Student: The target is peptidyl-prolyl cis-trans isomerase: MTELIIEDINLGTGDEAKAGQEVTVHYTGWLLDGGQKFDSSKDRNQSFSFPLGAGHVIKGWDQGVQGMKVGGVRKLTIPANLGYGARGAGGVIPPNATLVFEVELLAVN

The starting antibody Fv, with heavy (HC) and light (LC) chains each numbered sequentially, is: VH: QVQLVQSGAEVKKPGSSVKVSCKASGGDFKRQAISWVRQAPGQGLEYLGEVWPMWDITNYNKKFKGRVTITADKSTSTAYMELSSLRSEDTAVYYCARETVRSPDFLDESFYWGQGTMVTVSS VL: DVVMTQSPLSLPVTLGQPASISCRSSQSLLDGDGYSDLNWFQQRPGQSPRRLIYKASIRDSGVPDRFSGSGSGTDFTLKISRVEAEDVGVYYCMQSLEAILTFGQGTKLEIK

Tutor: Every structure and binding effect here is computed, not measured.

Student: How does HC P104V fare?

Tutor: It scores level with the start, which remains the parent sequence. In CDR-H3, the proline rests against target Y27, V57 and W61. Valine keeps W61, trades the others for F48 and F101, and makes a backbone hydrogen bond to target Y84. Here, one set of hydrophobic contacts seems as good as the other.

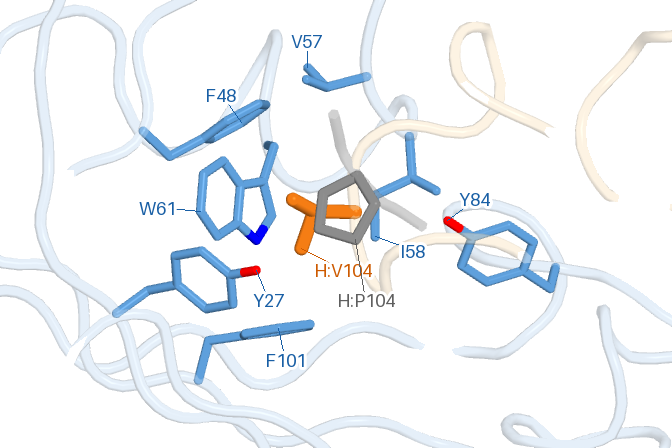
HC P104V among target Y27, F48, V57 and W61, with the old side chain gray, the new one orange and target residues blue. Here and below, any dashes link polar atoms that lie close in one sampled model; some don't hold up in repeat predictions, and the text doesn't count them.

Student: What about HC S103P, D105R and F106L together?

Tutor: That variant scores far above the parent sequence and replaces it. HC S103 only grazes target Y84, whereas proline nestles against F38, Y84, V92 and I93 and bonds through its backbone to Y27. HC R105 keeps the aspartate's contact with target F48 and adds hydrogen bonds to Y27 and Y84, despite approaching the positive R44. HC F106 lies against target H56 and V57; leucine bonds backbone to backbone with H56 and touches V57, I58 and Y84.

HC P104 also gains a backbone bond to target I58. CDR-H3 probably fits the hydrophobic pocket better, outweighing lost contacts with target R87, but no single change can take the credit.

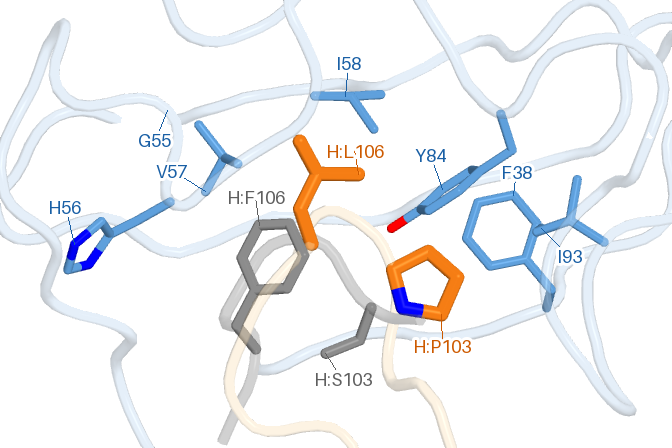
HC S103P and F106L beside target F38, H56, I58 and Y84.

Student: And HC W52M?

Tutor: The score is about the same, so it is not kept. This CDR-H2 tryptophan covers target G90, G91 and I93, while methionine meets G91 and P94. HC R105 also loses its bond to target Y27. A slimmer hydrophobic side chain apparently suffices against this loop.

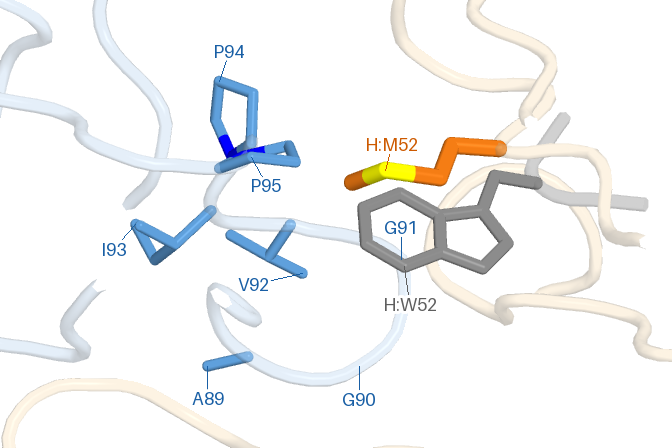
HC W52M against target G90, G91, I93 and P94.

Student: What happens with HC P104S and L107F plus LC Y35L?

Tutor: They score far below the parent sequence, which stays. In the parent, HC P104 fills the aromatic pocket, HC L107 leans on target H56, and LC Y35 in CDR-L1 bonds to the backbone of target G55. The variant cannot be placed reliably, so its contacts are unknown. A polar, more flexible serine may suit the pocket poorly, but the other changes could matter too.

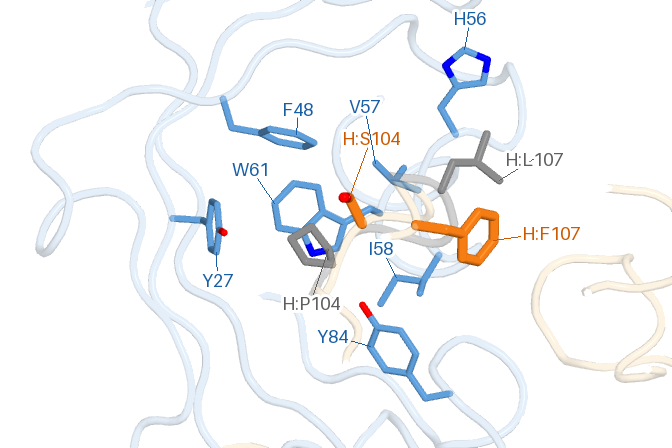
HC P104S and L107F with target Y27, F48, H56 and W61.

Student: How does LC D33N compare?

Tutor: It scores above the parent sequence and is carried forward. The CDR-L1 aspartate hardly reaches target K59, while asparagine hydrogen-bonds to the backbones of K59 and G83. Its amide can donate to backbone carbonyls, as a charged aspartate cannot, which may explain the gain. Meanwhile, target R87 loses a bond to LC S96 but recovers its salt bridge with HC E50 and its contacts with LC A99 and L101.

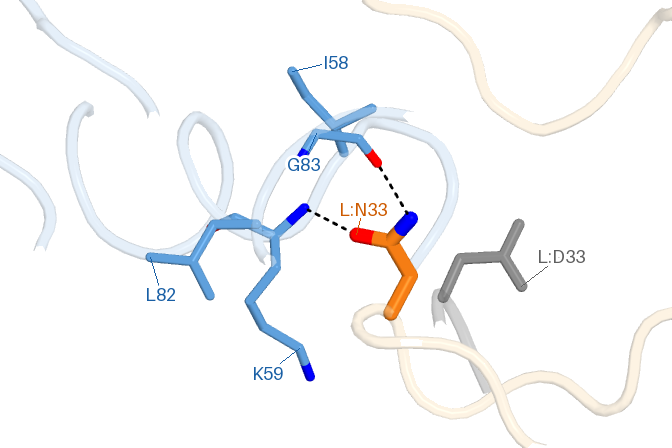
LC D33N near target K59 and G83.

Student: What does HC W52M do alongside HC V101A?

Tutor: The pair scores above the parent sequence, and both are kept. HC M52 retains target G91, I93 and P94 but gives up G88 and P95. In CDR-H3, HC A101 touches target A89, as valine does. HC R31 gains a backbone bond to target G91, while some contacts disappear, including HC P103's bond to target Y27.

These contacts do not clearly explain the gain. Methionine alone is neutral in an earlier parent, so the alanine or the combination may be responsible.

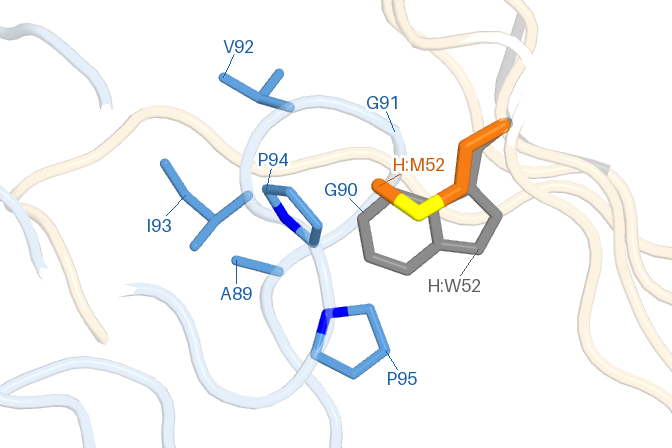
HC W52M beside the target loop from A89 to P95.

Student: What of HC P104W with L106N?

Tutor: This falls far below the parent sequence and is dropped. Tryptophan preserves the proline's backbone bonds and reaches target D39, but loses packing against V57, I58 and F101. Asparagine exchanges leucine's hydrophobic contacts for bonds to the backbones of target G55 and V57. The added hydrogen bonds apparently cannot make up for a poorer fit, though either change could be the cause.

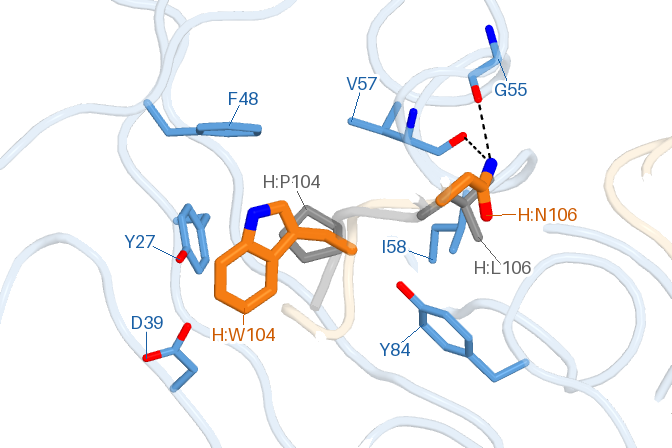
HC P104W and L106N among target Y27, D39, G55 and V57.

Student: And HC R102M with R105Q?

Tutor: They score on a par with the parent sequence, so the arginines stay. Both sit near target R44, where like charges should repel. Methionine instead rests against R44, and glutamine keeps the contacts with target F48 and Y84. The bond from HC R105 to target Y27 goes, and one from HC P103 appears. Relieving the repulsion seems to bring no net benefit.

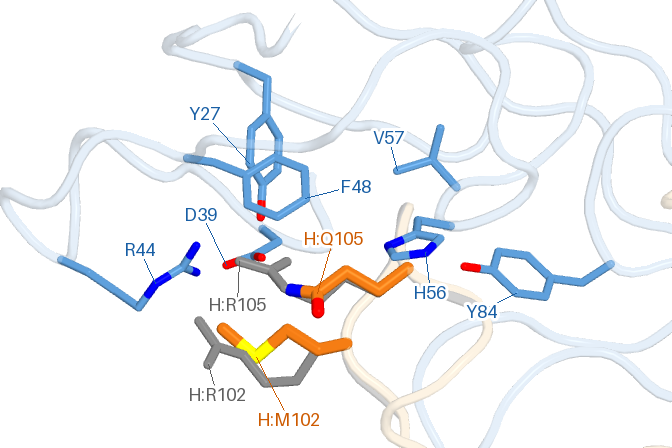
HC R102M and R105Q near target Y27, R44 and F48.

Student: How about HC A33G and M54F?

Tutor: The score hardly moves, and neither is kept. In CDR-H1, glycine replaces alanine's packing against target G90 with a backbone bond. In CDR-H2, methionine only brushes target G91 and V92, while phenylalanine reaches F38. HC R31 loses its bond to target G91, so gains and losses may cancel.

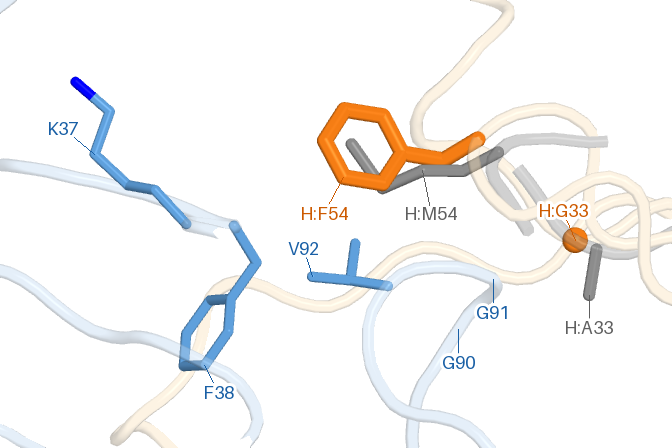
HC A33G and M54F with target F38, G90 and V92.

Student: Where do HC W55Y and LC S96T land?

Tutor: About even with the parent sequence, which stands. In CDR-H2, tyrosine loses target F38 but matches tryptophan's contacts with L31, Q36, V92 and P94, including the bond to V92's backbone. Another aromatic hydrogen-bond donor seems adequate. In CDR-L3, serine and threonine alike scarcely reach target R87.

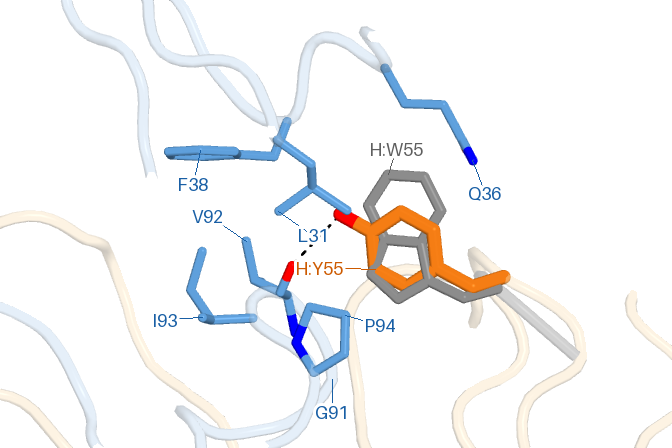
HC W55Y against target L31, Q36, F38, V92 and P94.

Student: What comes of HC A33T with L107S?

Tutor: It scores neither clearly above nor below the parent sequence and is set aside. Threonine keeps alanine's contact with target G90 and bonds to G91's backbone, while serine largely gives up leucine's contact with target H56. HC L106 picks up packing there and HC A101 bonds to target G90, but HC R31 loses its G91 bond. It looks like an even exchange.

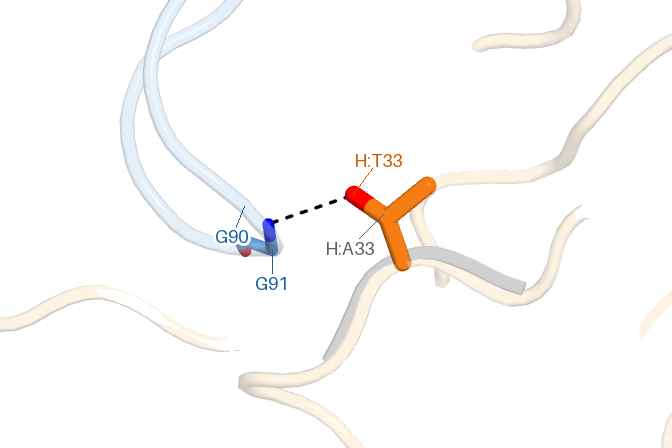
HC A33T beside target G90 and G91.

Student: And HC M52L, W55I and P104V?

Tutor: Together they score far below the parent sequence, so none is kept. Of their predecessors' target contacts, leucine keeps only G91 and isoleucine only P94. Valine holds the backbone bonds but loses packing against target Y27, F48 and I58, and HC P103 slips from target Y84 and I93. Since HC P104V alone is neutral in the start, the CDR-H2 losses may matter, although valine could cost more in this altered CDR-H3.

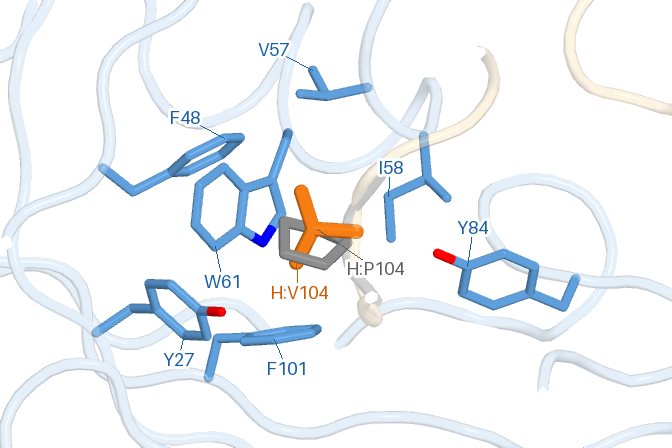
HC P104V among target Y27, F48, I58 and W61.

Student: What does HC R31K do?

Tutor: It roughly ties with the parent sequence, and arginine stays. In CDR-H1, lysine keeps the backbone bond to target G91 and the contact with V92, but lacks arginine's bond to F38's backbone. That bond therefore seems dispensable.

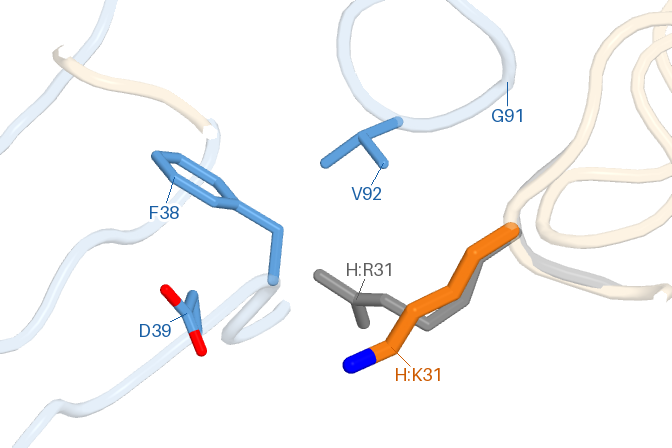
HC R31K near target F38, G91 and V92.

Student: How do HC A33Q and P104F with LC Y35R fare?

Tutor: The variant scores far below the parent sequence and is discarded. Glutamine keeps alanine's contact with target G90 and adds a bond to G91, and arginine bonds to target G55 as tyrosine does. Phenylalanine retains proline's backbone bonds but loses packing against target F48, V57 and I58. Elsewhere, HC R31, I57 and A101 lose contacts with target G91, P94 and A89. The large ring may unseat CDR-H3, though its effect is not isolated.

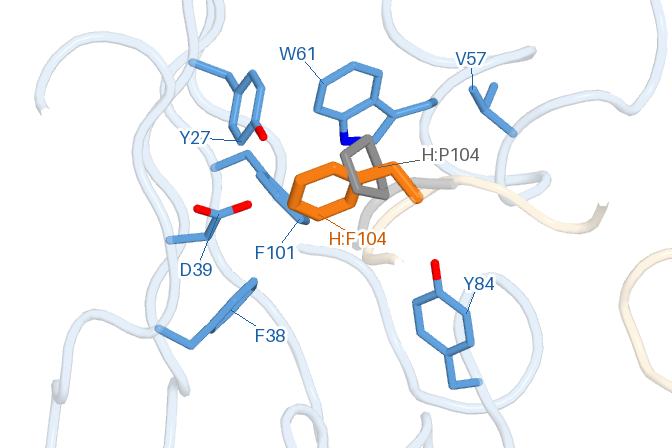
HC P104F among target Y27, V57, W61 and F101.

Student: Which design is best overall?

Tutor: The one carrying HC W52M, V101A, S103P, D105R and F106L with LC D33N, which scores far above the start and has a confidently predicted interface: VH: QVQLVQSGAEVKKPGSSVKVSCKASGGDFKRQAISWVRQAPGQGLEYLGEVMPMWDITNYNKKFKGRVTITADKSTSTAYMELSSLRSEDTAVYYCARETARPPRLLDESFYWGQGTMVTVSS VL: DVVMTQSPLSLPVTLGQPASISCRSSQSLLDGNGYSDLNWFQQRPGQSPRRLIYKASIRDSGVPDRFSGSGSGTDFTLKISRVEAEDVGVYYCMQSLEAILTFGQGTKLEIK

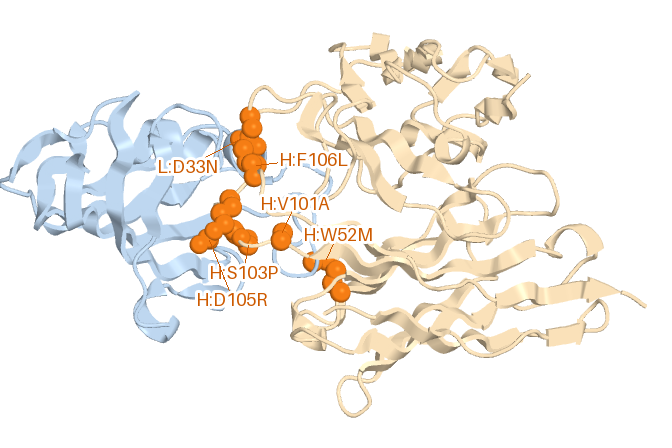
The whole final complex, with the target pale blue, the binder pale orange and side chains that differ from the start as orange spheres.

Student: So what does this target want from a binder?

Tutor: The predictions favor compact hydrophobic side chains in and around its aromatic pocket: HC P103, P104 and L106, with backbone bonds to target H56, I58 and Y84. Along the target loop from A89 to P94, they favor an aromatic hydrogen-bond donor at HC 55, and methionine at HC 52 paired with alanine at HC 101. At the rim, they prefer a neutral amide at LC 33, and the best model has HC E50 and E99 forming salt bridges with target R87.

HC 31, 33, 54, 102, 105 and 107 appear to tolerate some variation. The predictions disfavor combinations that put a bulky or polar residue at HC 104, or strip hydrophobic contact from HC 55 or 106. Every large drop involves replacing HC P104, always alongside other changes, so keeping that proline is the cautious choice for predicted binding.